Side-chain choices in a minibinder for YabP

The target is YabP, a sporulation protein from Bacillota. Its site consists mainly of beta strands and an adjoining helical segment, which a 65-residue minibinder faces with its first and fourth helices. All structures and binding effects described here are computed, and none is measured.

Target sequence: MEDRATKQHKVTLTDREMLDVSGIINVEKFTDENVILETEQGMLDIRGEKMHMKQLNLDGGLIIVEGHIKSLTYSEGTSSKEKGKGFLRNIFK

Starting binder, the first baseline: PEAVKRRIRSAFRLVEKGINEGEPPDVSADEVKEIINLIKADPTLARRFPSLFRIFEYALRRMRK

Here is the predicted structure of the unmutated complex.
Amino acid sequence: MEDRATKQHKVTLTDREMLDVSGIINVEKFTDENVILETEQGMLDIRGEKMHMKQLNLDGGLIIVEGHIKSLTYSEGTSSKEKGKGFLRNIFK
Amino acid sequence: PEAVKRRIRSAFRLVEKGINEGEPPDVSADEVKEIINLIKADPTLARRFPSLFRIFEYALRRMRK
């Protein structure tokens, strides 16, 4: 149905310095050296240095991280049959 | 109960705005600390707003600069 298409998870990394992530459900951790995001496609573990939020639109499921990006790793944190919850979409309504 | 949620939402709007504009948020560090504590103390708030206290923690850390 329509839900999958409207919350597409996309990652764009520019120069290993700017990381644009969409389709996020939750921010589980955000420090200078470790960012963990719950996404429609699983948990995304980002490692780097001097990372900070350049942009945040939590209702839209978007974050832009600026810093020095070392690695991005996905883990099997969400079952394939269960997507993220609607909690994030309704935080501000 | 609803007043607490409104307080949390209002502070988050200010934090989000500060991030997007590249400016310190127009909310005090003491207010952010208190909100973090409110969310941690109430499991219902923690489950309803699972991202927010992480984002408030991030904001508080940057305010101390």

1. This design has leucine in place of both Arg9 and Ile19, phenylalanine in place of Leu52 and aspartate in place of Tyr58. Binder Ile19 rests on target Met53, Gln55 and Leu56, and binder Tyr58 on target Phe30, His52 and Met53, while the other two make little or no contact. Would these mutations disrupt binding? Yes, severe disruption is predicted. No reliable pose emerges, possibly because a charge replaces a packed ring, though no single mutation can be blamed.

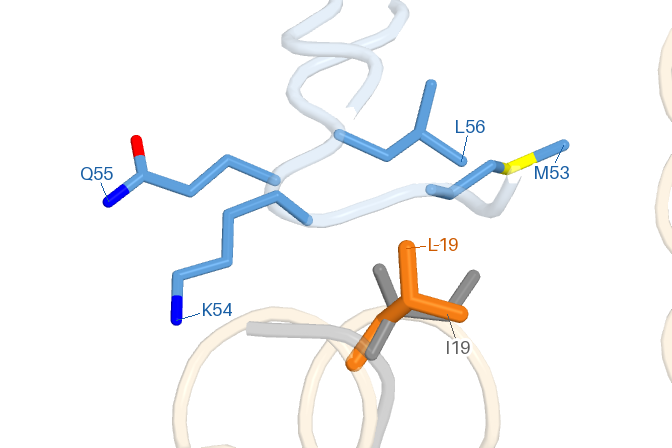
Leucine (orange) in place of Ile19 (gray), overlaid on the baseline pose, with target Met53, Lys54, Gln55 and Leu56 (blue). Throughout, dashed lines are the polar contacts of just the one model drawn; a bond that most other predictions lack is treated as absent in the text.

2. Binder Arg54, on helix 4, lies against target Glu28 and hydrogen-bonds to its backbone. Which way does valine in place of Arg54 shift affinity? Upward; predicted affinity rises. Valine gives up the hydrogen bond but nestles against target Val27, Glu28, Lys29 and Phe30, suggesting that a compact, branched side chain fits this strand. The design becomes the baseline.

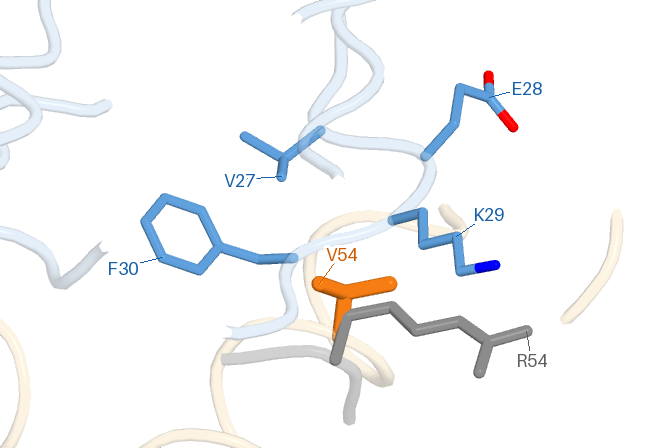
Valine in place of Arg54, with target Val27, Glu28, Lys29 and Phe30.

3. Binder Ile19, on helix 1, touches target Met53, Gln55 and Leu56. How would binding shift with leucine in its place? It is predicted to weaken. Leucine keeps target Met53 and Leu56 but loses Gln55. The two side chains are alike in size and hydrophobicity, so the position of the branch probably matters.

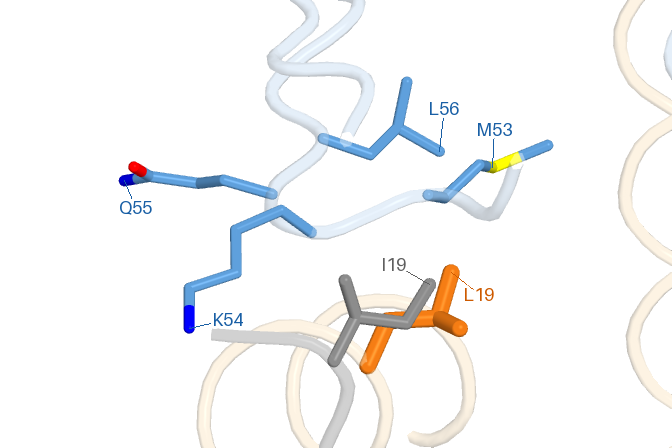
Leucine in place of Ile19, with target Met53, Lys54, Gln55 and Leu56.

4. Binder Arg6, on helix 1, has no lasting contact with the target. Would lysine in its place disrupt binding? No, modelled binding looks undisturbed. Lysine also stays clear of the target and preserves the positive charge, which may explain the tolerance. The baseline keeps arginine.

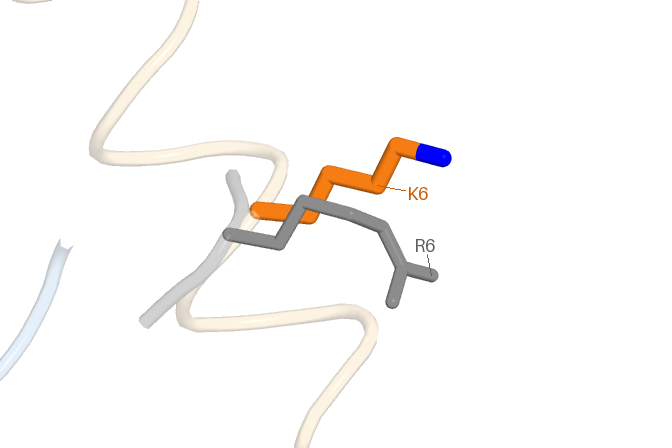
Lysine in place of Arg6, with no target residue near enough to show.

5. Binder Tyr58, on helix 4, lies against target Phe30, His52 and Met53 and hydrogen-bonds to the backbone of that methionine. In which direction does serine in place of Tyr58 move affinity? Downward; affinity is expected to drop. Serine only grazes target Phe30 and Met53. It has a hydroxyl, but seems too short to deliver it to the backbone or fill the ring's space.

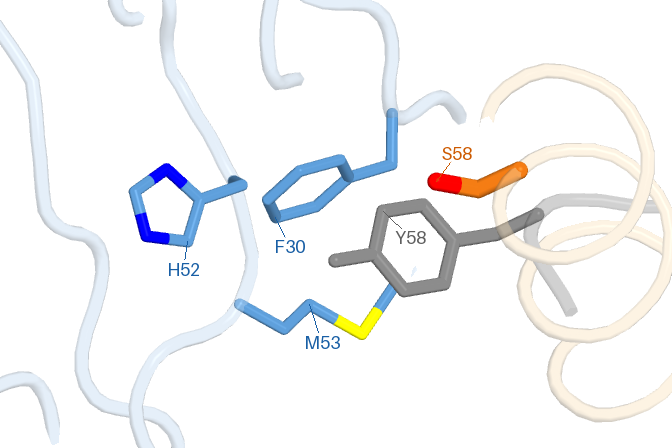
Serine in place of Tyr58, with target Phe30, His52 and Met53.

6. How would binding shift if the binder took leucine in place of Tyr58, the ring against target Phe30, His52 and Met53? It is predicted to weaken greatly. Leucine reaches only target Phe30, and the hydrogen bond is gone, so hydrophobicity alone appears insufficient. The contacts do not explain why it fares worse than serine.

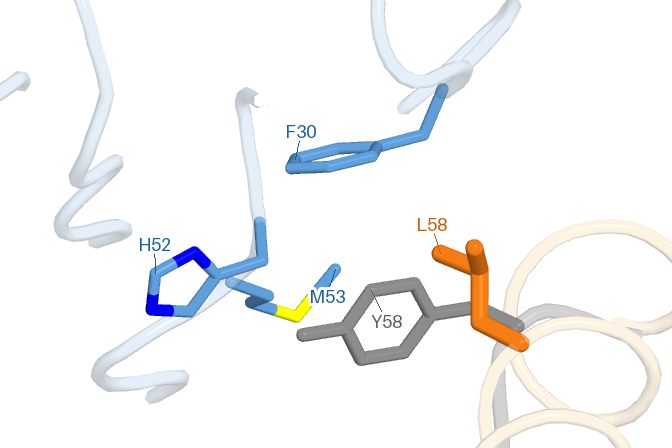
Leucine in place of Tyr58, with target Phe30, His52 and Met53.

7. Would arginine in place of binder Ile19, which sits on target Met53, Gln55 and Leu56, disrupt binding? Yes, the computed loss is large, and the binder has no dependable placement. A long, charged side chain probably suits this largely nonpolar patch poorly, given that even leucine falls short.

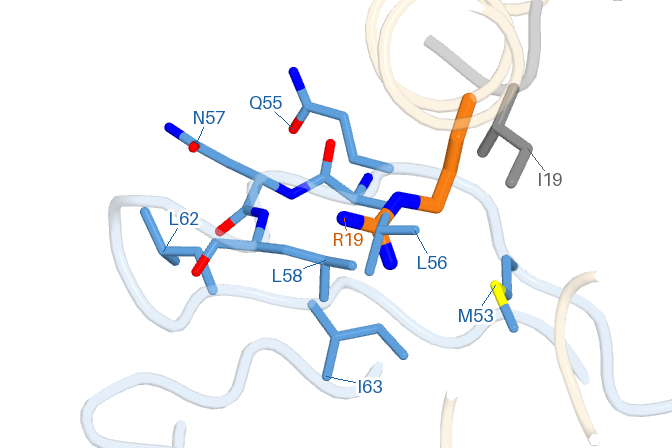
Arginine in place of Ile19, overlaid on the baseline pose, with target residues including Met53, Gln55, Leu56 and Leu58.

8. Binder Lys5, on helix 1, brushes Ile91, Phe92 and Lys93 at the target's C-terminal end. Which way does glutamate in place of Lys5 shift affinity? Neither way; predicted affinity is about the same. Glutamate makes no persistent contact, and several other contacts with that end lapse, suggesting that they contribute little. The baseline keeps lysine.

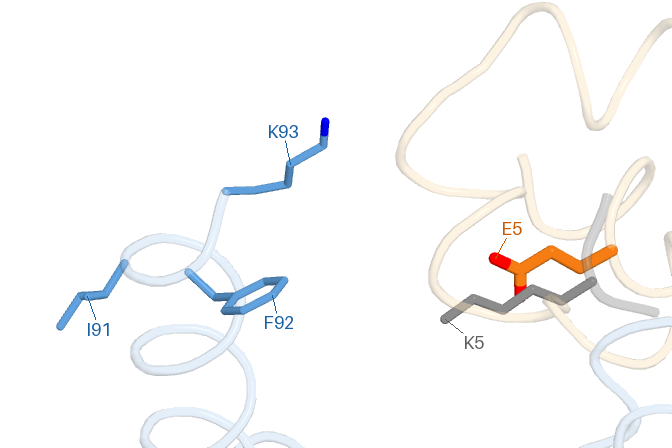
Glutamate in place of Lys5, with target Ile91, Phe92 and Lys93.

9. Binder Val54 fits against the target strand from Val27 to Phe30. How would binding respond to leucine in its place? It is expected to weaken. Although larger, leucine only skims the same residues. Valine branches closer to the backbone, which may let it sit more snugly.

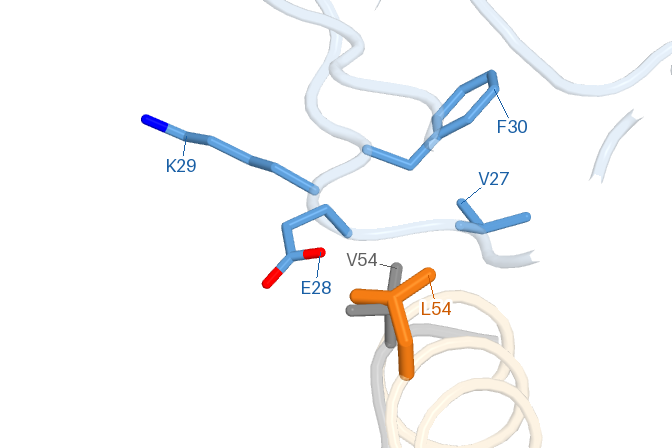
Leucine in place of Val54, with target Val27, Glu28, Lys29 and Phe30.

10. This design puts leucine in place of Lys5, lysine in place of Arg6, histidine in place of Glu16 and phenylalanine in place of Val54. The first two positions have little or no contact. Binder Glu16 touches target Leu56 and hydrogen-bonds to the backbone of target Leu58, while the valine covers target Val27 to Phe30. Would binding be disrupted? Yes, predicted binding falls sharply. Histidine bonds to the backbone of target Leu56 instead, and phenylalanine trades target Glu28 and Lys29 for Met53. The bulky ring may fit poorly, but its effect is not isolated.

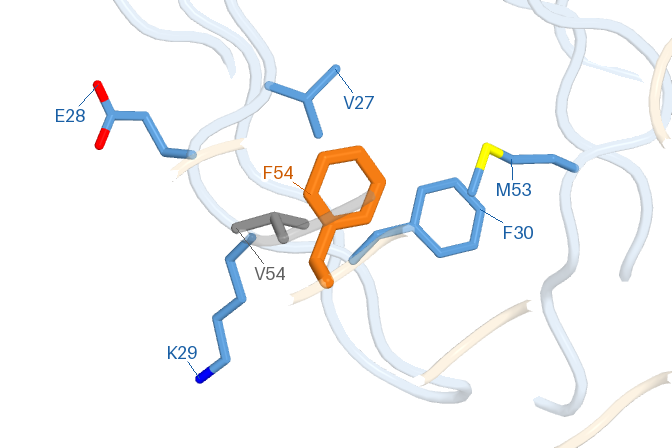
Phenylalanine in place of Val54, with target Val27 to Phe30 and Met53.

11. Here the binder has aspartate in place of Phe12, arginine in place of Glu16, valine in place of Ile19 and tyrosine in place of Phe49. In the baseline, the first three line helix 1 and together touch target Met53, Gln55, Leu56, Leu58 and Leu88; the fourth, in a loop, touches target Asn90 and Ile91. Which way does affinity move? Steeply downward, by prediction. No credible pose is found. New charges beside the target's leucines could be responsible, though the mutations cannot be judged separately.

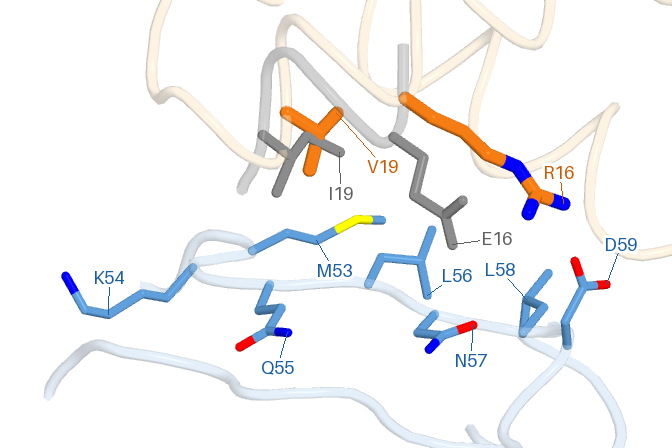
Valine in place of Ile19 and arginine in place of Glu16, with target Met53 to Asp59.

12. Consider serine in place of Pro1, asparagine in place of Arg9, glutamine in place of Glu16 and glutamate in place of Arg48. Binder Arg9 touches target Phe92, binder Glu16 meets target Leu56 and the Leu58 backbone, and the others have no stable contact. How would binding shift? It is predicted to stay about level. Asparagine loses target Phe92, but glutamine preserves the packing and hydrogen bond, suggesting that binder position 16 needs no charge. None of these mutations is kept.

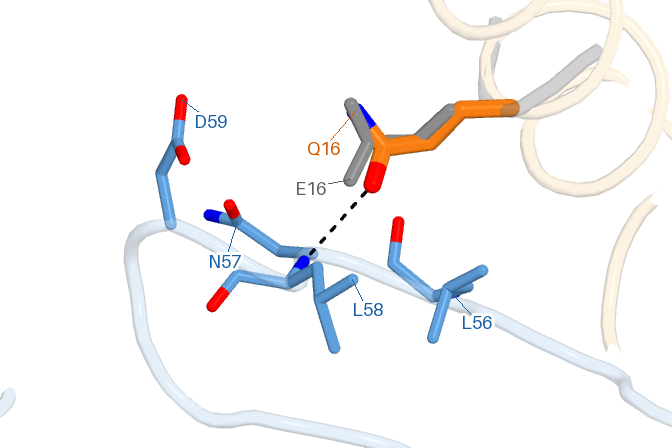
Glutamine in place of Glu16, with target Leu56, Asn57, Leu58 and Asp59.

13. Binder Leu52, on helix 4, leans on target Ile91. Would arginine in its place disrupt binding? No, it greatly enhances predicted binding. Arginine lies against target Leu58 and forms a salt bridge with target Asp59. The pose shifts, bringing binder Ser51 and Ile55 onto target Leu58 and letting binder Arg61 hydrogen-bond to the backbone of target Phe30. Arginine probably suits this spot because its hydrocarbon stem can cover the leucine while its charged tip reaches the aspartate. This design becomes the baseline.

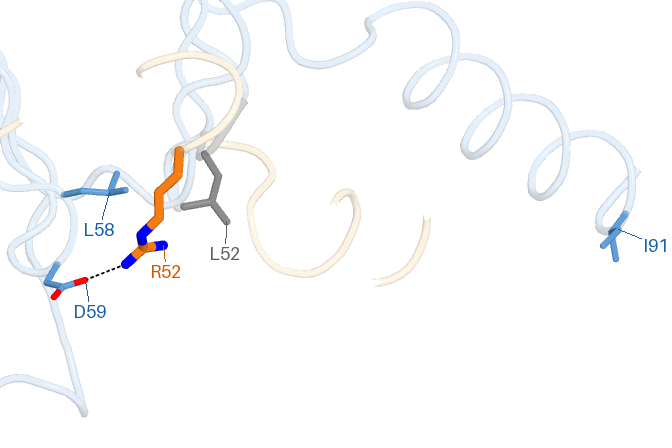
Arginine in place of Leu52, with target Leu58, Asp59 and Ile91.

14. This design has isoleucine in place of Phe12, asparagine in place of Val54 and leucine in place of both Tyr58 and Arg62. On the target, the phenylalanine touches Leu58, the valine covers Val27 to Lys29, the tyrosine meets Phe30, His52 and Met53, and the arginine grazes His52. In which direction does affinity shift? Downward; a large drop is predicted. No trustworthy pose remains. Losing the tyrosine was costly on its own and probably contributes, but the other mutations may too.

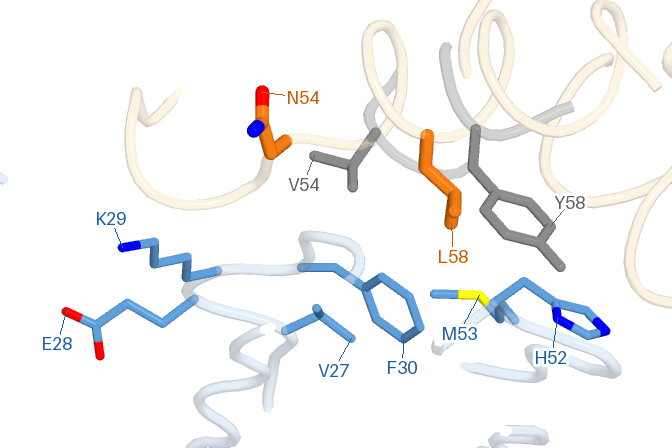
Leucine in place of Tyr58 and asparagine in place of Val54, with target Val27 to Phe30, His52 and Met53.

15. Take leucine in place of Glu2, glycine in place of Thr44, leucine in place of Phe53 and glutamine in place of Lys65, all binder positions without sustained target contact. How would binding shift? It is predicted to strengthen. The new residues make no sustained contact either, so the interface does not explain the gain, and no one mutation can be credited. All four join the baseline.

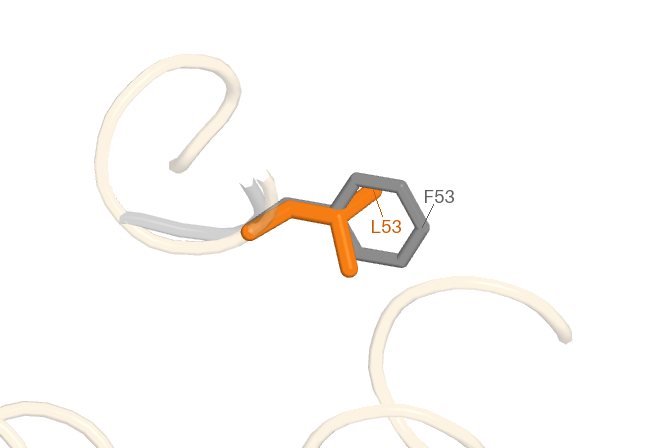
Leucine in place of Phe53, with no target residue near enough to show.

16. In this baseline, binder Tyr58 still meets target Phe30, His52 and Met53 and keeps its backbone hydrogen bond. Would leucine in its place disrupt binding here? Yes, modelled binding is far weaker. Leucine retains only target Phe30. Binder Val54 also loses target Val27 and Glu28, and binder Ile55 loses target Leu58, suggesting that the tyrosine helps seat the whole helix.

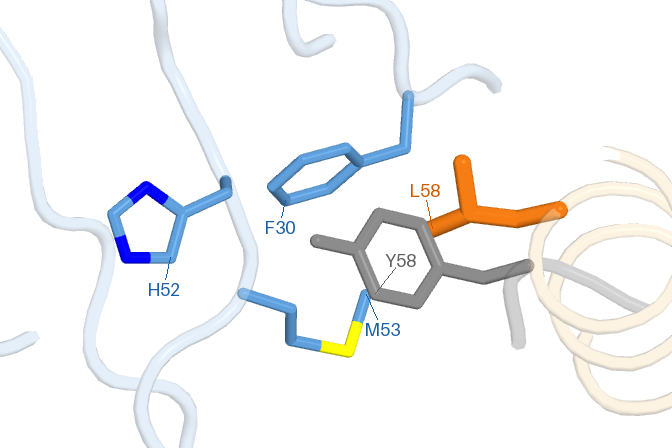
Leucine in place of Tyr58, with target Phe30, His52 and Met53.

The best overall is design 15, which has a confidently modelled interface and is predicted to bind far better than the start. It carries Leu2, Gly44, Arg52, Leu53, Val54 and Gln65.

Its sequence: PLAVKRRIRSAFRLVEKGINEGEPPDVSADEVKEIINLIKADPGLARRFPSRLVIFEYALRRMRQ

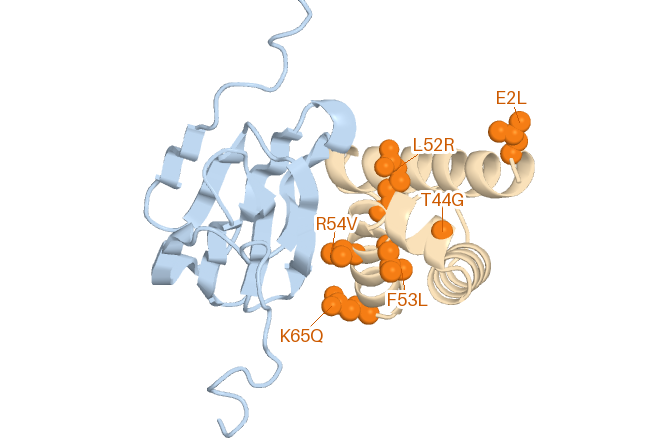
The final complex, with the target pale blue, the binder pale orange and the side chains that differ from the start as orange spheres.

The predictions favor three features on binder helix 4: arginine at 52 to reach target Leu58 and Asp59, compact valine at 54 against target Val27 to Lys29, and tyrosine at 58 to cover target Phe30, His52 and Met53 while bonding to the backbone. On helix 1 they favor isoleucine at 19, and accept glutamate or glutamine at 16 as a hydrogen-bond partner for the target backbone.

Binder Phe12 and Ile55 add nonpolar packing on target Leu58, and binder Asn20, Ser51 and Arg61 hydrogen-bond to the target backbone, although none of these is tested alone. Contacts with the target's C-terminal end appear dispensable. The substitutions to avoid in the binder, by prediction, are leucine or arginine at 19, longer side chains such as leucine or arginine at 54, and serine or leucine at 58.